Client: The target is tubulin-specific chaperone A from Schizosaccharomyces pombe.

Target sequence: MSNTVRSLVIKTNVVKRIIKDVELAHIDINEAEKRVQSKIDNGEDSAEIEHQKFVLKKHLEALPDALVRLRNATNDLESISSDSAYEGTPELEQANEYLEKAKEVIEKEQTNFPTNGYH

Starting nanobody sequence: EVQLLESGGGLVQPGGSLRLSCAASGFTFSSATMSWVRQAPGKGPEWVSGIFGNAPLRYYARSVEGRFTISRDNSKNTLYLQMNSLRAEDTAVYYCAKNRKGANGPYVGAFAHRGQGTLVTVSS

This is the structural model for those sequences.
């Protein structure tokens, strides 16, 4: 017996969660960058500024990890979504919605970096 | 005007090493956050590593951590990427990028300028 829509729901929810992780990573970076700049502008102790830069470094490293996970989860969901057994189901409709959202997130992360060396 | 010129790419066998350089001009290099970004054939850009201008902490994508080392020589206005233990999946065009003031990461809007890139091919 096939568990066809259950796999679709599980993989859709994985994509949905990772989209949120990317959003949270951006928030964490933004807040950490503001904190570092504020402390520099206020002339705070150099050791405190270095500590906040280390915190920022950890947030900066988390974003590309989340994007790798998103790409992998999106490919996985897309792969199973092609089965015609799912046609007409609300589960496929939701999977397609999150595939679209995930692709938009991935594309947005690349928008301001030229792909072919042109200005 | 900002100029960034990458060099040091080439063909290397898996397990080999390569050192990339990026000559920078047209801005105060020592205060700028700098990054390396790579693009494999048929794929989108992938941020590799960054280094702060002031108090130069280094940070890396997980895929390269422990194998690649970013560094800078502010007296020569030069950014470097030492690549060790190279793998086929490291094959890409590598770009030197200047981050926008106050931005440090591999996110939308973080990069102000980039060079034309240098090709690294890892193949038997």

Consultant: Every structure and outcome here is a computed prediction, not a measurement.

Client: Numbering each chain sequentially, the first variant has Y59M and V108N. Our Y59 in CDR2 touches target K57, L60 and E61, and our V108 in CDR3 touches target K108, E109 and N112. Would this improve on the start?

Consultant: No, it is a large predicted setback. The nanobody has no reliable pose. Both mutations may remove useful packing, but their effects cannot be separated.

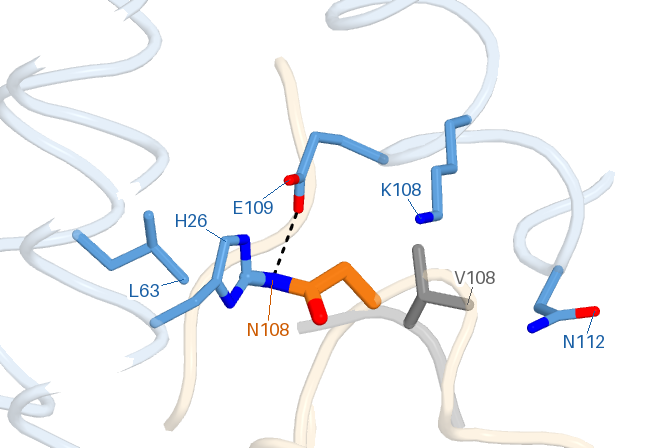
V108N near target H26, L63, K108, E109 and N112, with the old side chain gray, the new one orange and target residues blue. Throughout, dashed lines are the polar contacts of just the one model drawn; the text follows the consensus of the predictions, so the two can differ.

Client: In CDR2, our A55 grazes target E50 and K53, and our L57 rests on target K53 and F54. What would you expect A55V with L57V to do to binding?

Consultant: Probably strengthen it, so this becomes the best design so far. The predicted pose shifts: our V55 meets target E33, V36 and Q37, and our V57 meets target K53, L56 and K57. Our F52 gains target E33 and L60, though our R58 loses a backbone hydrogen bond. Compact valines may seat the loop better against the helices, but neither earns the credit alone.

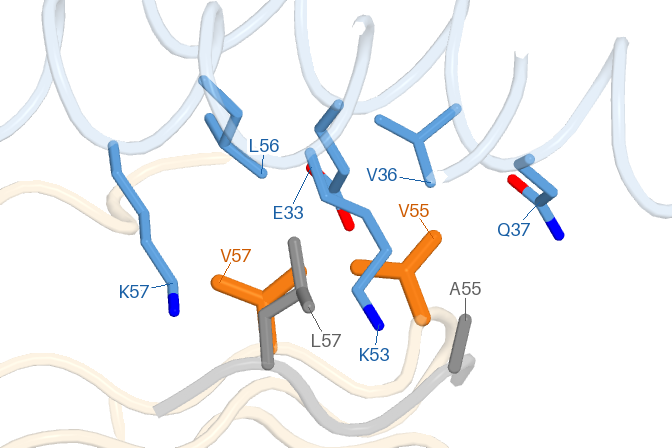
A55V and L57V near target E33, V36, Q37, K53, L56 and K57, with the old binder laid onto the new pose.

Client: Our Y107 in CDR3 now lies against target H26, L63 and E109. Would Y107D be worth keeping?

Consultant: No, predicted binding declines sharply, and no dependable pose emerges. Aspartate probably forfeits the ring's packing while bringing negative charge toward target E109.

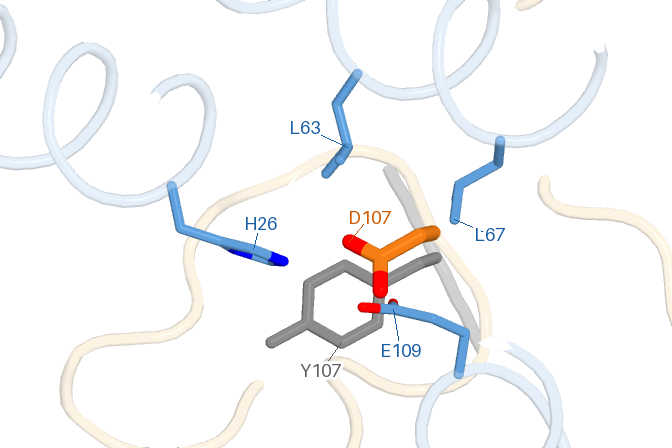
Y107D near target H26, L63, L67 and E109.

Client: Our R58 in CDR2 only brushes target K57. Would switching to the R58T variant improve our hit?

Consultant: No, it is predicted to be a lateral change, so R58 stays. Threonine brushes the same lysine, while contacts elsewhere come and go. This side chain seems to contribute little.

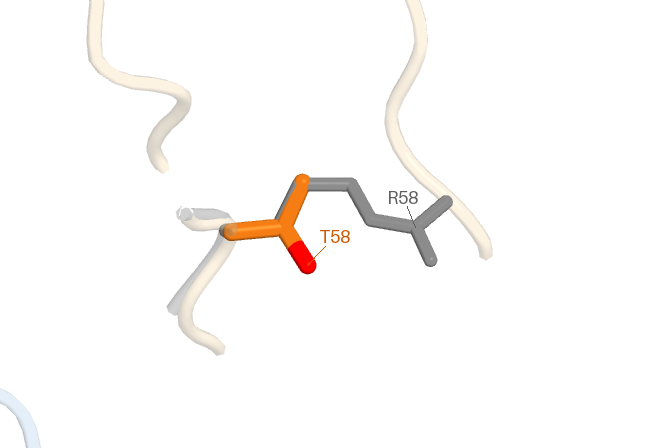
R58T, with no target residue close enough to be drawn.

Client: Our V57 sits against target K53, L56 and K57. What should I expect V57Y to do to binding, if anything?

Consultant: Expect it to be much weaker. The nanobody cannot be placed with confidence. A tyrosine ring may be too bulky where CDR2 meets this helix.

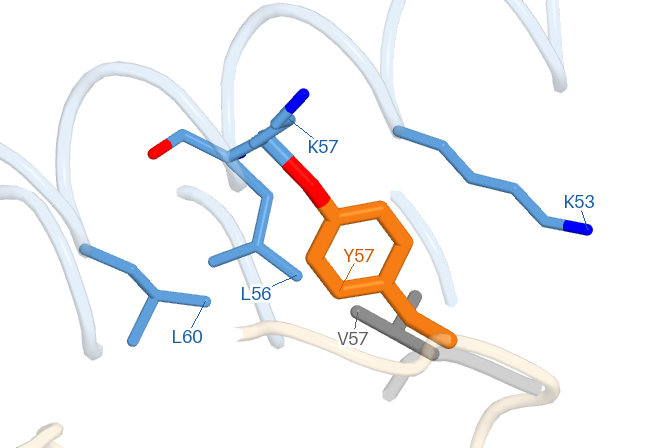
V57Y near target K53, L56, K57 and L60.

Client: Our P106 in CDR3 nestles against target L60, L63 and P64. If we adopt P106F, is it worth keeping?

Consultant: No, modelled binding falls steeply. The pose shifts, and the phenylalanine touches target K108 instead. Proline probably both fits the nonpolar patch and holds the loop in shape.

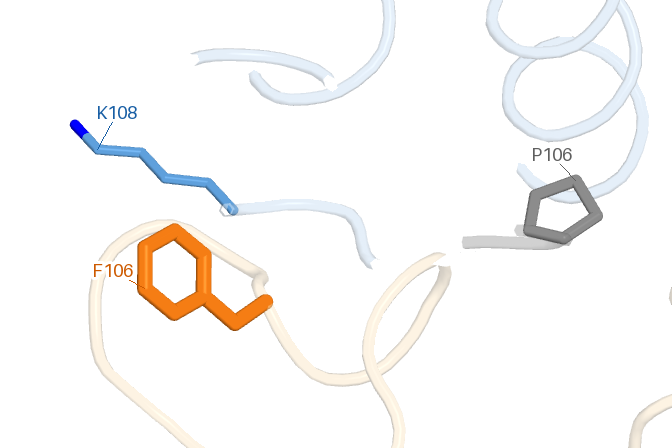
P106F near target K108, with the old binder laid onto the new pose.

Client: Our T28 in CDR1 has no consistent contact, while our Y107 touches target H26, L63 and E109. Would T28N with Y107D beat the best design so far?

Consultant: No, the prediction is a major setback, with no trustworthy pose. Y107D does that alone, so T28N offers no evident rescue.

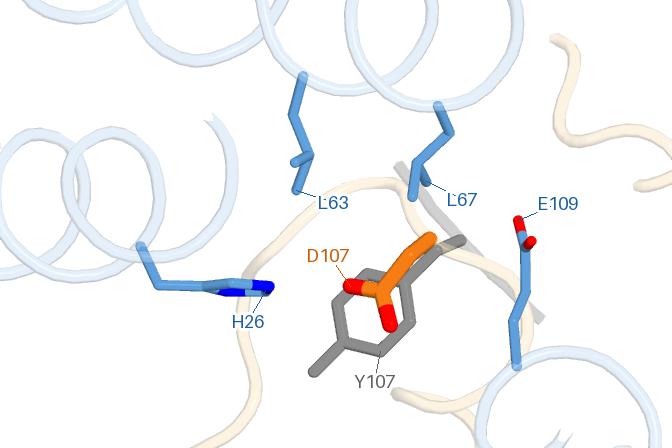
Y107D beside target H26, L63, L67 and E109.

Client: Our F111 in CDR3 leans on F113 and P114 in a target loop. How would you expect F111T to affect binding?

Consultant: Probably hardly at all, so F111 stays. In the model, threonine keeps target F113 but loses P114, while our framework gains some contacts and loses another. An aromatic ring appears dispensable here.

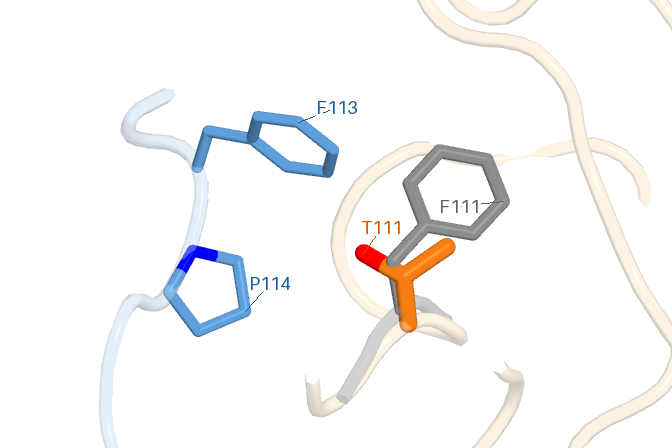
F111T near target F113 and P114.

Client: Our A112 in CDR3 just reaches target P114 and H119. Would A112K be worth adopting?

Consultant: No, predicted binding declines. Lysine only skims target P114, our V108 loses its backbone hydrogen bond to target E109, and our F111 loses target P114. The long, charged side chain may unsettle its neighbours.

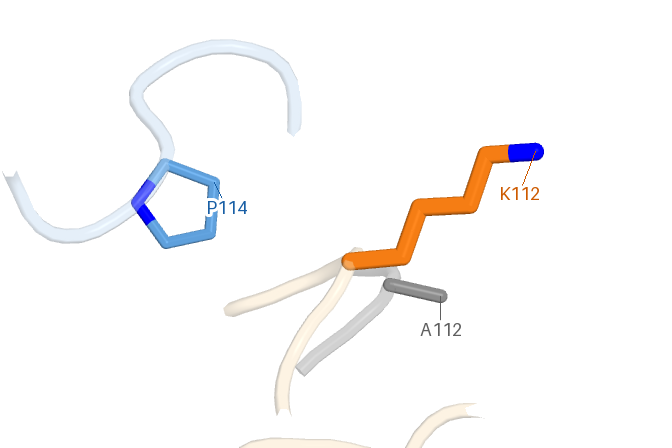
A112K near target P114.

Client: Our V108 makes that backbone bond to target E109 and touches target Q110 and F113. Would the V108I variant improve our hit?

Consultant: Yes, a slight predicted improvement, making it the best design so far. Isoleucine keeps the same contacts, and our framework R114 gains packing against target P114. The extra carbon may fill the space a little better.

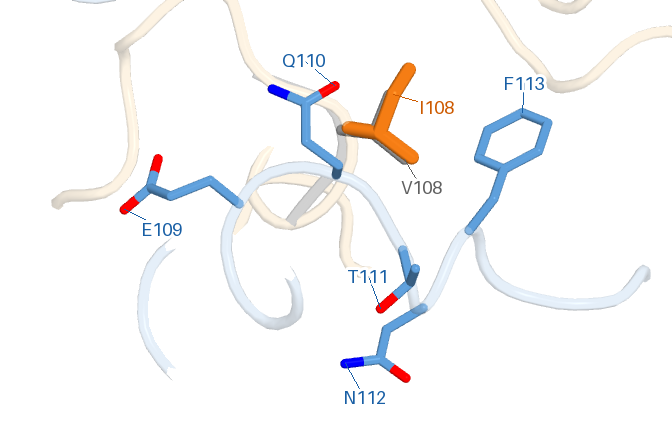
V108I near target E109, Q110, T111, N112 and F113.

Client: Our Y59 now rests on target L60. What would you expect from Y59I?

Consultant: Much weaker predicted binding, with no credible pose. A flat ring may cover that leucine or support CDR2 as isoleucine cannot. That also fits the variant containing Y59M, although it carries a second mutation.

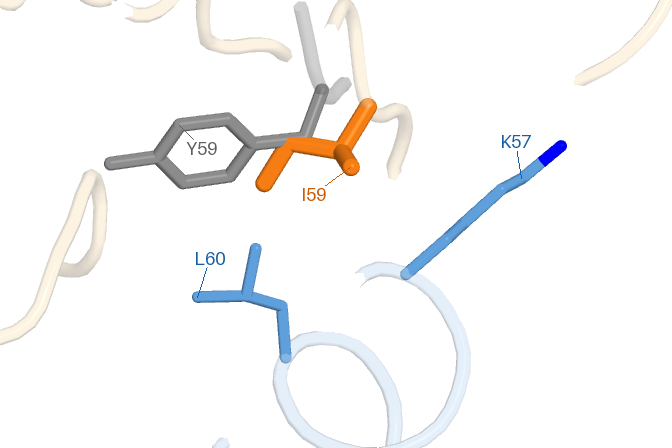
Y59I near target K57 and L60.

Client: Our H113 in CDR3 makes only glancing contact with target P114. Would H113L be worth keeping?

Consultant: No, computed binding declines. Leucine finds no lasting contact, our P106 loses target L63, our I108 loses target F113, and our R62 loses its salt bridge to target D65. The effect seems indirect, perhaps through the shape of CDR3.

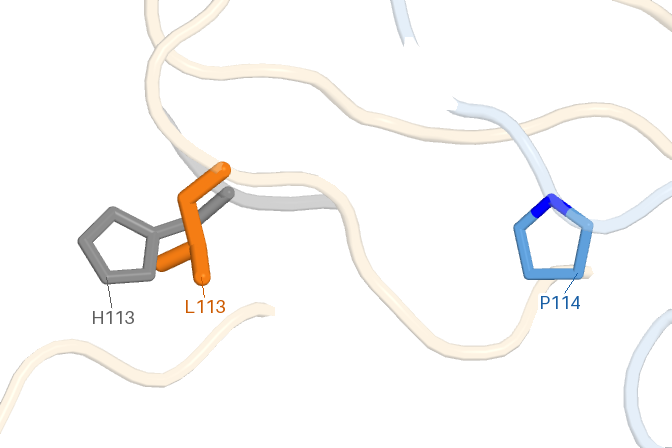
H113L near target P114.

Client: Our F52 in CDR2 presses against target E33, L56 and L60. Would swapping to the F52Y variant be an improvement?

Consultant: No, a predicted setback. Tyrosine keeps those contacts and adds a hydrogen bond to target E33. However, our V55 loses that glutamate, and our G102 loses its backbone bond to target N30. Accommodating the hydroxyl may cost more than its bond returns.

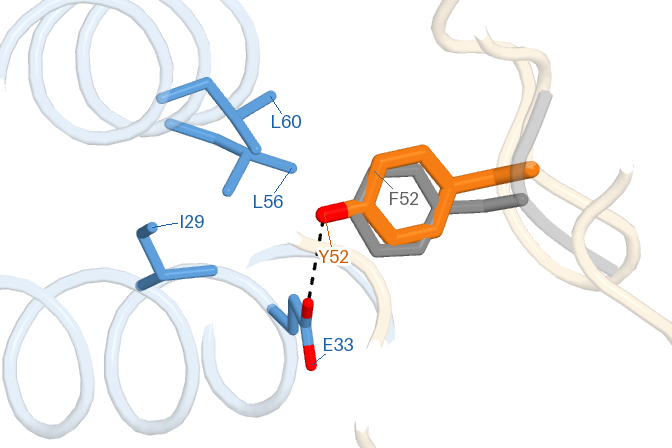
F52Y near target I29, E33, L56 and L60.

Client: With I108 in place, our Y107 still touches target H26, L63 and E109. What would you expect Y107D to do to binding here?

Consultant: Probably weaken it. The modelled pose shifts, and aspartate sits close to the negative charge of target E109. Lost packing and repulsion would fit every variant carrying this mutation.

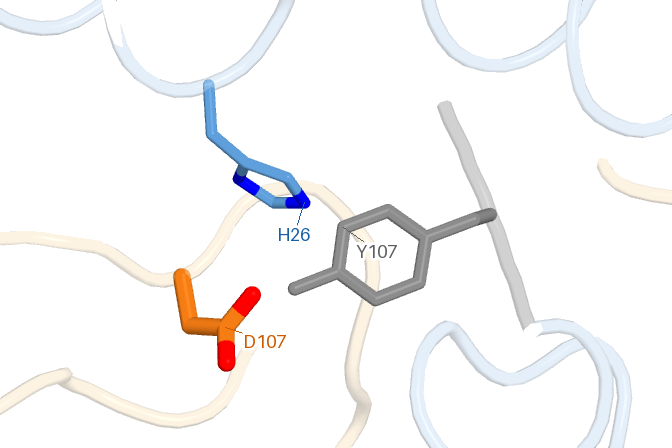
Y107D near target H26, with the old binder laid onto the new pose.

Client: Our F111 still lies on target F113 and P114. If we adopt F111I, is it worth keeping?

Consultant: Yes, predicted binding improves, and this becomes the best design so far. Isoleucine keeps both contacts, while our R114 loses its packing against target P114, so the contacts do not explain the gain. A branched nonpolar side chain may fit better than the ring while reaching further than threonine.

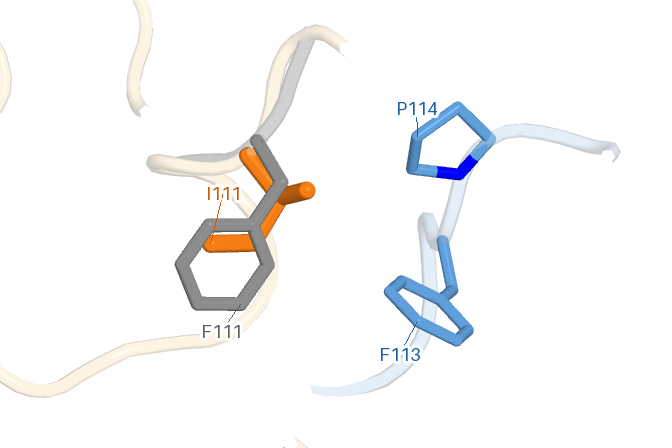
F111I near target F113 and P114.

Client: Which design is best overall?

Consultant: The one carrying A55V, L57V, V108I and F111I. It is predicted to bind far better than the start, with a confidently modelled interface.

Its sequence: EVQLLESGGGLVQPGGSLRLSCAASGFTFSSATMSWVRQAPGKGPEWVSGIFGNVPVRYYARSVEGRFTISRDNSKNTLYLQMNSLRAEDTAVYYCAKNRKGANGPYIGAIAHRGQGTLVTVSS

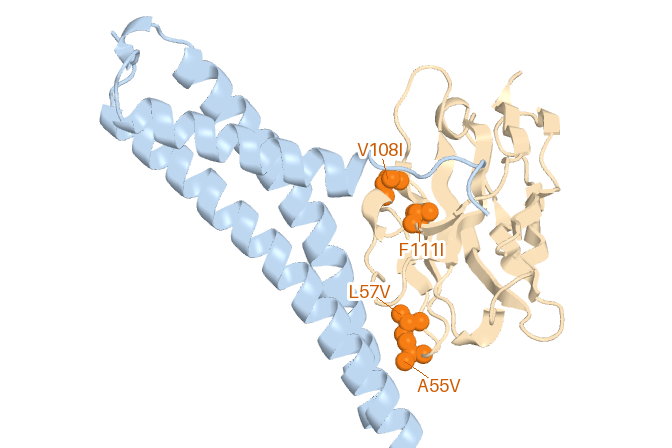
The whole final complex, with the target pale blue, the binder pale orange and side chains that differ from the start as orange spheres.

Client: What does this target want from a binder?

Consultant: The predictions favor snug, mostly nonpolar packing on two surfaces. Against the target's helices, they favor the binder's compact valines at 55 and 57, taken as a pair, with phenylalanine at 52, tyrosine at 59 and proline at 106 gathered around target L60. Our Y107 extends that packing to target H26, L63 and E109.

Around the target's F113 and P114, they favor isoleucine at binder position 111 and, slightly, at 108, backed by our framework V37, P45, Y95 and R114. The backbones of our I108 and G109 hydrogen-bond to that of target E109.

They disfavor large rings at binder positions 57 and 106, aspartate at 107, losing the ring at 59 and adding a hydroxyl at 52. They also favor keeping our A112 and H113, since even residues that scarcely meet the target may position those that do.